# An Fv against a Bacillaceae post-transcriptional regulator

## The target and its site

The target was a post-transcriptional regulator from Bacillaceae, shown here as a sequence that may be only one domain of it. The binder was an antibody Fv, a heavy and a light variable domain. Every structure here was computed, and every verdict on binding was inferred from such structures; nothing was measured. Residues are numbered sequentially along each chain, not by an antibody scheme.

Target sequence: MTVHLYEKYREDVAVVLSSKLDEFKVFDYDQVSEDDLWNFLLTKKWRKPREDVHIYEIVRDILSVKVSDFISFQTVEHLKGTDWFSDAGASELEELLKK

Starting Fv: VH: QVQLQQSDAELVKPGASVKISCKASGYTGTDLFIHWVKQKPEQGLEWIGYILPELGYAKYNEKFKGKATLTADKSSSTAYMQLNSLTSEDSAVYFCKMEPLDYWGQGTTLTVSS VL: DIVMTQSQKFMSTSLGNRVSVTCKASQNIRKHVAWFQQKPGQSPKTLIYSASKRFSGVPDRFTGSGSGTDFTLTINNVQSEDLAEYFCQQDYGLTNTFGGGTKLEIK

Modelled complex:
């Protein structure tokens, strides 16, 4: 519906996104797509975008993402999307409890 | 103190190549961009392109593709611009400019003379 | 490319006056405008960024205004050291472009 103000920078910073994804692979998190990382930035880091942002601020923000922050975001999003009272949710809860 | 120091003026013959340097000191951020700008007398300023030294990524004004090549040495915080196949139209003062903070280098005068 | 037009190539004024340098963008660039001062034989010096924010060390008699397509650099209480050429520049598009410049003279 509404395009995020920073969407226009995505192509220009694609090399920076790729560099961050390579960092994630070093920590054995190889199932993270560029879209996953971009969505994390748009929804978590850039919730209040500025009209006068500059590309170096975008680069700074991408490079500052820690693997732990991203993992925490994905874990919370998974739990929010799970209906713990449905059959599927009960199955996921059972798998979590086996650990 | 943040400072951009460019290499000395060059006098070269047509057809040669030249490599101009721009050393950034006093800034350690990985978000550093170095822009290059051409200024001919009475003709204003033209943006050539930028480089992100952290990753070696360069972007060019279409007019300067094939003329200019931007590189960087991350460890010394130095950006380079190589100009190829020089003609008298390349005689100008060339500036580097950083982002963030928008400091300018002192300029490097290139004279291409037959 | 986004074209930046400074329609006034030369301006004359007197010490202490107020002068306005204008710049027009060929499309909406929001607030992505910078203003530079260049004295003969010197490198440009950044005055204003993001249309209205003063760069460090720039006197408050320099003000920037505008948004969208029409931008103005205003110099209040013009001083002798303000004799220079003034350029606008955009960084909204894929490439940066500069205005043609405006030379300020004092009568």
């Amino acid at each position: 519906m509404t395009v995020h103000l920073y969407e226009k920078y995505r192509e220009d910073v694609a090399v920076v996104l790729s560099s961050k994804l390579d960092e994630f692979k070093v920590f054995d998190y190889d199932q993270v797509s560029e879209d996953d990382l971009w969505n994390f930035l748009l929804t978590k880091k850039w919730r209040k975008p500025r009209e006068d942002v500059h590309i170096y601020e975008i680069v700074r923000d991408i490079l500052s993402v820690k693997v732990s922050d991203f993992i925490s975001f994905q874990t919370v999003e998974h739990l929010k999307g799970t209906d713990w009272f449905s059959d599927a949710g009960a199955s996921e809860l059972e798998e979590l409890l086996k650990k | 103190q943040v400072q951009l120091q460019q290499s000395d003026a060059e006098l070269v013959k047509p057809g040669a190549s030249v490599k101009i340097s721009c050393k950034a000191s006093g800034y350690t951020g990985t978000d550093l961009f170095i822009h290059w700008v051409k200024q001919k007398p009475e003709q204003g300023l033209e943006w050539i392109g930028y480089i992100l030294p952290e990753l070696g990524y360069a972007k060019y004004n279409e007019k300067f593709k094939g003329k200019a090549t931007l590189t960087a040495d991350k460890s010394s915080s130095t950006a380079y611009m190589q100009l190829n196949s020089l003609t008298s139209e390349d005689s100008a003062v060339y500036f580097c400019k950083m982002e963030p903070l928008d400091y300018w280098g002192q300029g490097t005068t290139l004279t291409v003379s037959s | 490319d986004i074209v930046m037009t400074q329609s006034q190539k030369f301006m004359s004024t007197s010490l202490g006056n107020r002068v306005s340098v204008t710049c027009k963008a060929s499309q909406n660039i929001r607030k992505h405008v910078a203003w530079f001062q260049q004295k003969p034989g010197q490198s440009p010096k950044t005055l204003i960024y993001s249309a209205s924010k003063r760069f460090s060390g720039v006197p408050d008699r320099f003000t920037g205004s505008g948004s969208g397509t029409d931008f103005t650099l205003t110099i209040n209480n013009v001083q002798s050291e303000d004799l220079a050429e003034y350029f606008c520049q955009q960084d909204y598009g894929l490439t940066n472009t500069f205005g043609g410049g405006t030379k300020l003279e004092i009568k």

The site had two characters. Target helices offered a nonpolar strip, V15, V16, V59 and L63, with Y56 and the charged D12 and R60 close by. Beside it lay a more polar stretch, R50 to H54, with K8 not far off. In the starting model the heavy chain covered the helices: F33 packed against I55, Y56 and V59, L55 against V15, V16 and S19, and D31 formed a salt bridge with R60. The light chain took the polar side, mostly around E51, D52, H54 and K8. This starting Fv was the first reference.

## Heavy chain over the helices

The first candidate carried heavy F33T/L55R/P100I. In the reference, F33 and L55 made the nonpolar contacts just described, and P100 packed on the target's Y56. Consider the three changes together: they were predicted to worsen binding by a large margin, and the reference stayed. The model gave no trustworthy placement for the new side chains. A likely factor is that threonine and arginine suit a nonpolar surface poorly, though the three changes cannot be separated.

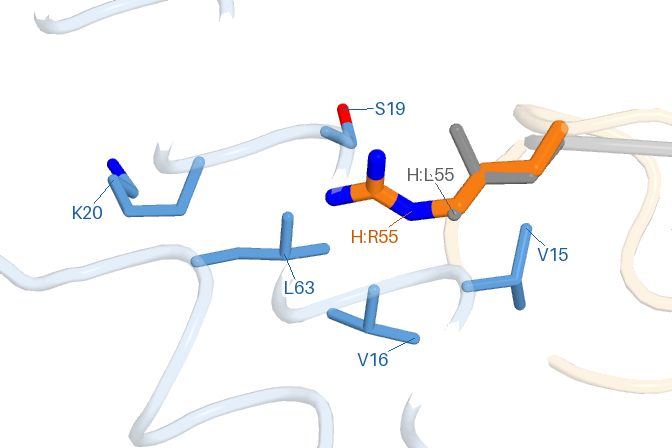
Close-up of heavy L55R laid onto the earlier design's pose, with target V15, V16, S19, K20 and L63; the old side chain is gray, the new one orange and the target blue. Dashes in these pictures mark polar contacts in a single prediction; the text counts only contacts that most of the models share.

The next candidate changed one residue, heavy Y57V. Y57 sat in CDR-H2 and packed on V15 of the target. Given this change, the variant was expected to surpass the reference, and it became the new one. V57 still packed on V15. Valine is smaller and wholly nonpolar, which may suit a valine partner, but the contact list alone does not explain the gain.

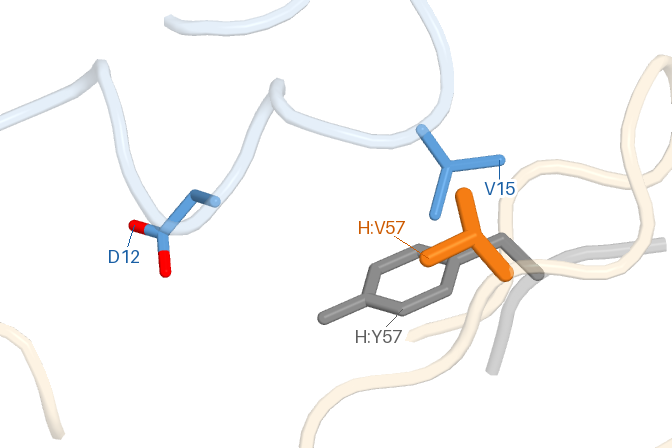
Close-up of heavy Y57V, with target D12 and V15.

## Light chain around K8 and D52

Light S50T/Y92N came next. S50, in CDR-L2, packed on and hydrogen-bonded to the target's D52; Y92, in CDR-L3, packed on K8 and held it with a backbone hydrogen bond. For binding to the target, the pair was predicted to be detrimental, and the reference stayed. T50 kept its packing on D52 but lost the hydrogen bond, while N92 only grazed K8 and Y9. Light L94 now packed on K8, and light K53 no longer sat near the like-charged R50. Asparagine has no aromatic ring to lay against K8, which may have contributed.

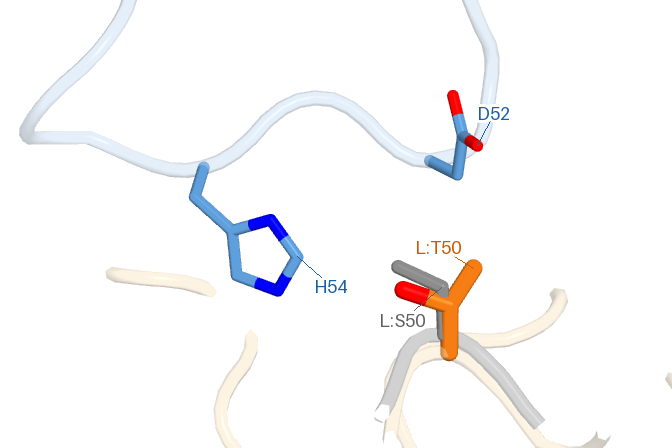
Close-up of light S50T, with target D52 and H54.

Light Y92V tested that CDR-L3 position alone, starting from the same two contacts with K8. The change seemed to diminish predicted affinity severely, so the reference was kept. V92 had no reliable modelled position. The loss of an aromatic side chain is a plausible reason.

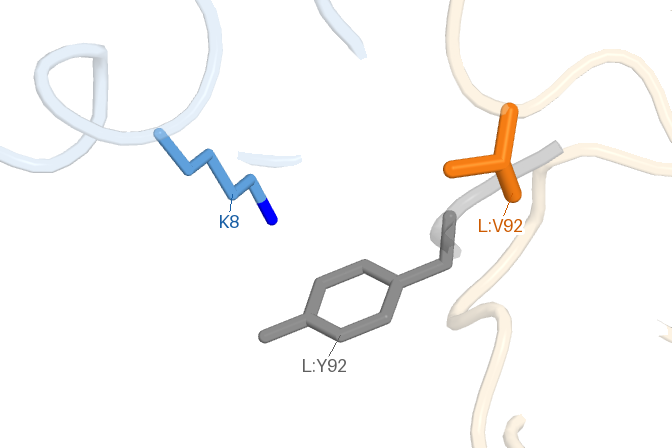
Close-up of light Y92V, with target K8.

Light K31N/K53R/Y92F followed. K31, in CDR-L1, made only slight contact with D52; K53 formed a salt bridge with D52 despite lying near R50; Y92 held K8 as before. Now, when it came to this trio, predicted binding got much worse, and the reference stood. No dependable contacts could be read for the new residues. Arginine keeps lysine's charge and phenylalanine keeps the ring, so the reason remains open.

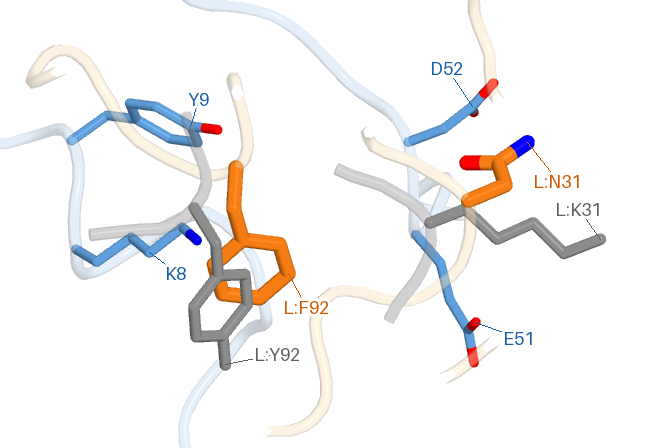
Close-up of light Y92F and K31N laid onto the earlier design's pose, with target K8, Y9, E51 and D52.

## Heavy CDR-H1 and CDR-H2 against V59, R60 and L63

Heavy D31E/L55F returned to the helices. D31 packed on Y56 and R60 and formed the salt bridge with R60; L55 packed on V15, V16 and S19. Carrying both changes, the binder was, in relation to the reference, improved in predicted binding, and it became the new reference. E31 kept the salt bridge and also reached V59, while F55 kept its old partners and added L63. Heavy L52 lost its packing on V59. The larger side chains probably covered more nonpolar surface, but the two changes share the credit.

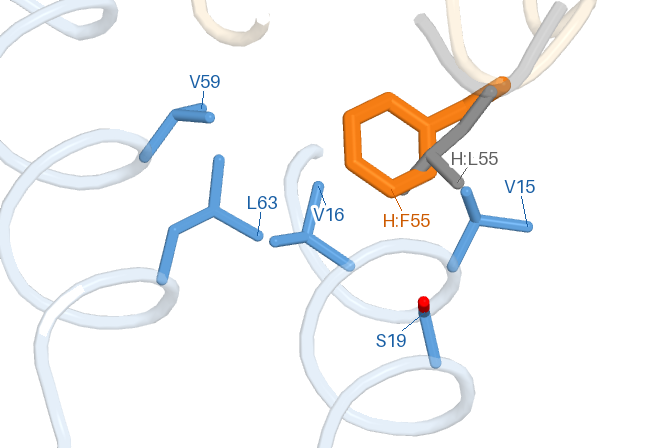
Close-up of heavy L55F, with target V15, V16, S19, V59 and L63.

## The rim: heavy CDR-H1 and CDR-H2, light CDR-L1

Heavy T30E/E99D was combined with light K31L. T30 brushed against L63, E99 packed on Y56, and K31 had no steady partner. Consider this set: it was predicted to leave binding about where it was, so the reference did not change. E30 still only brushed L63, D99 still packed on Y56, and L31 now packed on D52. Aspartate keeps glutamate's charge, which fits the unchanged contact at Y56.

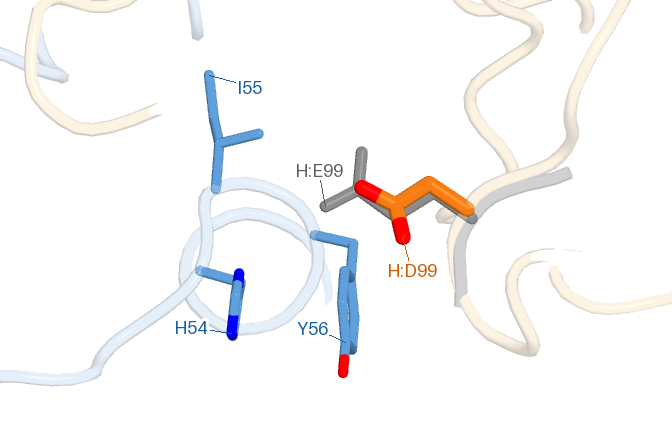
Close-up of heavy E99D, with target H54, I55 and Y56.

Another candidate kept two of those changes, with heavy T30E/P53V and light K31L. T30 and K31 began as before, and heavy P53 had no steady contact with the target. Given these changes, the variant was expected to surpass the reference, and it replaced it. E30 now packed on L63, L31 packed on D52, and light S50 gained a hydrogen bond to D52. Heavy V53 still touched nothing steadily. The added contacts may account for the gain, but no single change can be credited.

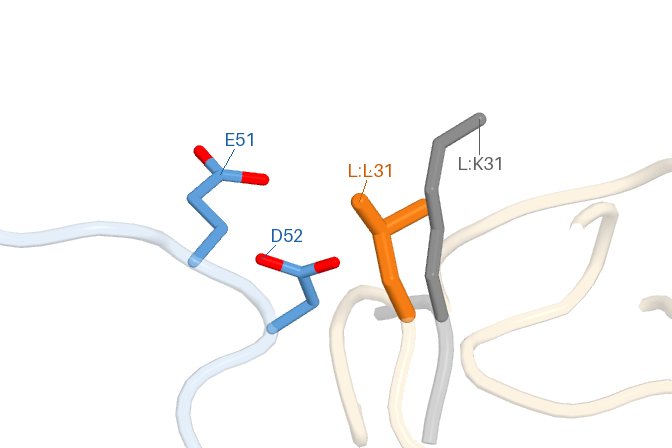
Close-up of light K31L, with target E51 and D52.

Light L31R then tested CDR-L1 alone, where L31 packed on D52. For binding to the target, the change was predicted to be neutral, and the reference stayed. R31 made no steady contact, despite a charge opposite to that of D52. The packing it replaced was probably worth little.

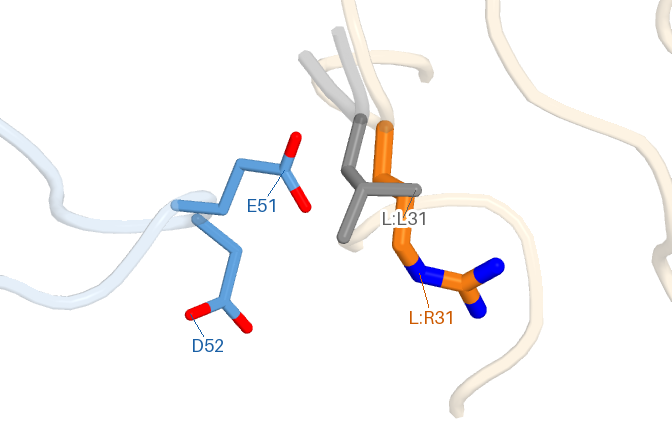
Close-up of light L31R, with target E51 and D52.

Heavy L52F was paired with light R30E. L52 packed on V59; R30 packed on L5 and formed a salt bridge with E51. The pair seemed to diminish predicted affinity, and the reference stayed. F52 gained packing on V15 and V16, and light E30 formed a salt bridge with K8. Yet E30 also lay against E51, a like charge, which may have cost binding. Light H32 gained a hydrogen bond to the backbone of the target's V53, but heavy E31 lost its packing on R60, light S50 its hydrogen bond to D52, and light Y92 its backbone bond to K8.

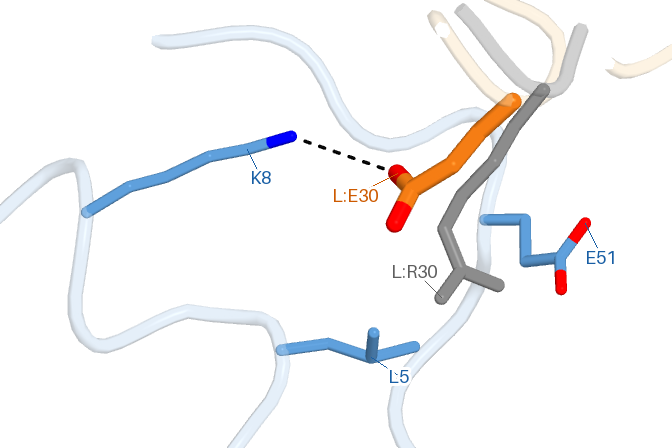
Close-up of light R30E, with target L5, K8 and E51.

Heavy E31F/L52W came next. E31 packed on Y56, V59 and R60 and formed the salt bridge with R60; L52 packed on V59. Now, when it came to this pair, predicted binding got much worse, and the reference was kept. F31 packed on V59, R60 and L63, and W52 on V15, V16 and V59, but F33 lost V59 and F55 lost S19. Phenylalanine cannot form a salt bridge with R60, a likely part of the cost.

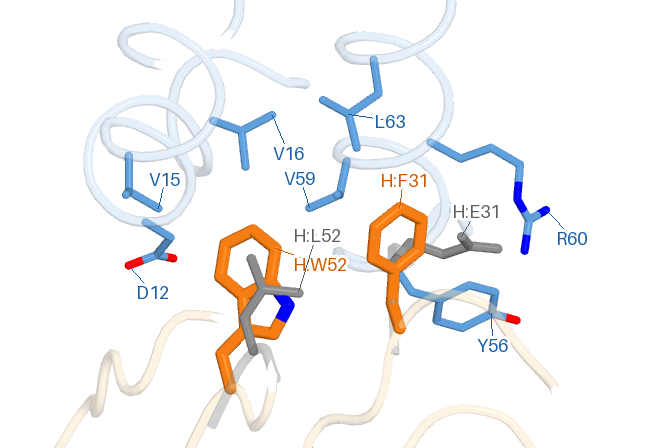
Close-up of heavy E31F and L52W, with target D12, V15, V16, Y56, V59, R60 and L63.

Heavy E30T/E54F was joined by light L31K. E30 packed on L63, L31 packed on D52, and heavy E54 had no steady contact. Carrying all three, the binder was, in relation to the reference, about unchanged in predicted binding, so the reference stood. T30 and K31 made only slight contact with L63 and D52, F54 found no steady partner, and light Y92 lost its packing on K8. These changes probably fell where the interface is least demanding.

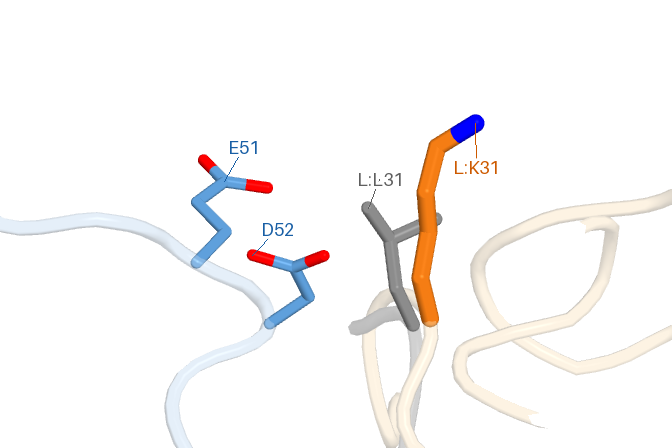
Close-up of light L31K, with target E51 and D52.

## Aromatic and polar anchors

Light Y92H revisited CDR-L3, where Y92 packed on K8 and made its backbone hydrogen bond. Consider this change alone: it was predicted to leave binding about the same, and the reference stayed. H92 kept the backbone bond but not the packing, while light H32 gained a hydrogen bond to the backbone of the target's V53. Histidine is also aromatic, which may be why it was tolerated.

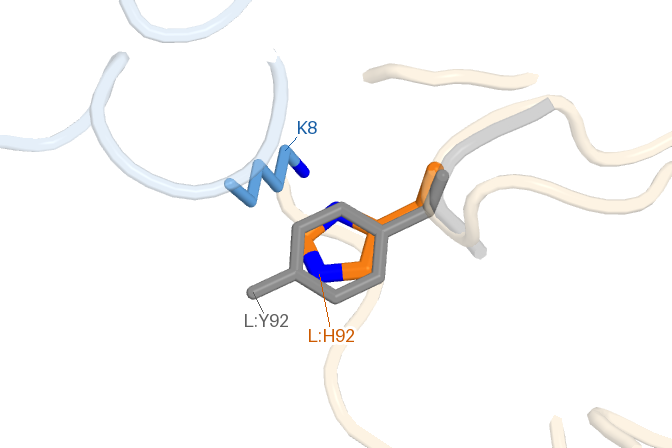
Close-up of light Y92H, with target K8.

Heavy F33M/E99F altered the contacts around Y56. F33 packed on I55, Y56 and V59, and E99 on Y56. Given these changes, the variant was expected to fall far short of the reference, which stayed in place. Neither new side chain had a dependable modelled position. Methionine is nonpolar but lacks a ring, and phenylalanine lacks glutamate's charge; either could matter.

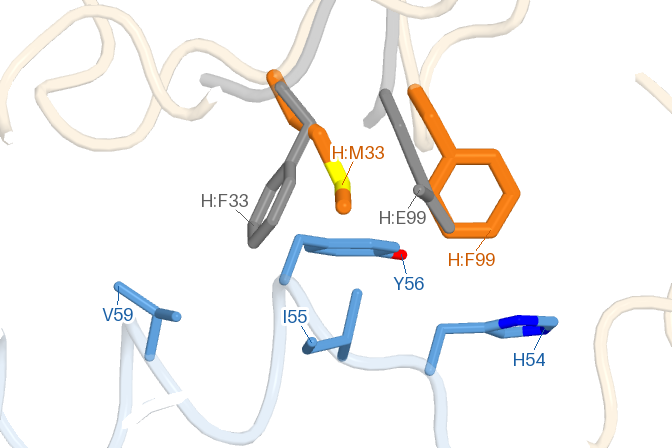
Close-up of heavy F33M and E99F laid onto the earlier design's pose, with target H54, I55, Y56 and V59.

Light H32F/D91Q addressed the polar side. H32 packed on D52 and hydrogen-bonded to the backbone of E51; D91 hydrogen-bonded to H54. For binding to the target, the pair was predicted to be strongly detrimental, and the reference was kept. F32 packed on E51, D52 and V53, but Q91 only skimmed H54. Light L31 and S50 lost their contacts with D52, and Y92 its packing on K8. The phenylalanine side chain cannot hydrogen-bond, a probable part of the loss.

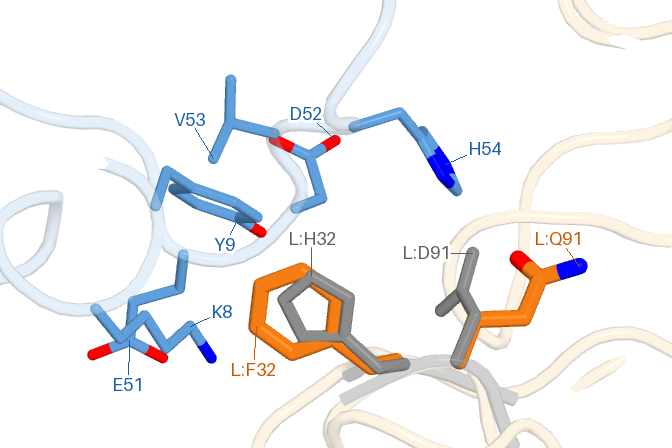
Close-up of light H32F and D91Q, with target K8, Y9, E51, D52, V53 and H54.

The best design was therefore the reference set by heavy T30E/P53V with light K31L, which also carried heavy Y57V and D31E/L55F. It was predicted to bind far better than the starting Fv.

Best Fv: VH: QVQLQQSDAELVKPGASVKISCKASGYTGEELFIHWVKQKPEQGLEWIGYILVEFGVAKYNEKFKGKATLTADKSSSTAYMQLNSLTSEDSAVYFCKMEPLDYWGQGTTLTVSS VL: DIVMTQSQKFMSTSLGNRVSVTCKASQNIRLHVAWFQQKPGQSPKTLIYSASKRFSGVPDRFTGSGSGTDFTLTINNVQSEDLAEYFCQQDYGLTNTFGGGTKLEIK

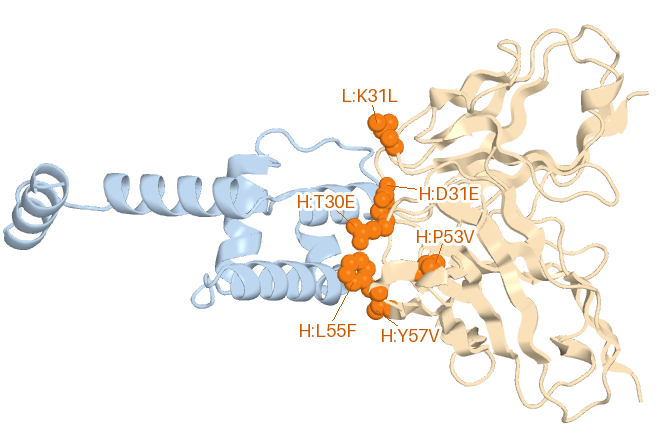
The whole complex, target pale blue and binder pale orange, with side chains that differ from the start shown as orange spheres.

## What this target wants from a binder

The predictions favor a heavy chain that sets nonpolar side chains against the helices. Valine at heavy 57 has the clearest support, since it was tested alone. Phenylalanine at heavy 55 is favored over leucine, though it arrived with D31E; arginine there belonged to a candidate that fared badly. Phenylalanine at heavy 33 looks worth keeping, because threonine and methionine both appeared in much weaker candidates, always with other changes. At heavy 31 an acid suits R60, and glutamate also reached V59. More packing was not enough by itself: larger aromatics at heavy 52 gained contacts in candidates that still ranked lower.

On the light chain, position 92 favors tyrosine or histidine over valine, as single changes showed; phenylalanine remains unresolved. The predictions also favor keeping arginine at light 30, opposite E51, and the polar residues H32, S50 and D91 near D52 and H54, although their replacements were tested only in combination. Light 31 is forgiving: leucine and arginine ranked about equally.

What to avoid, with the same caution, is charge in the nonpolar strip, an acid facing E51, and the loss of the acid facing R60.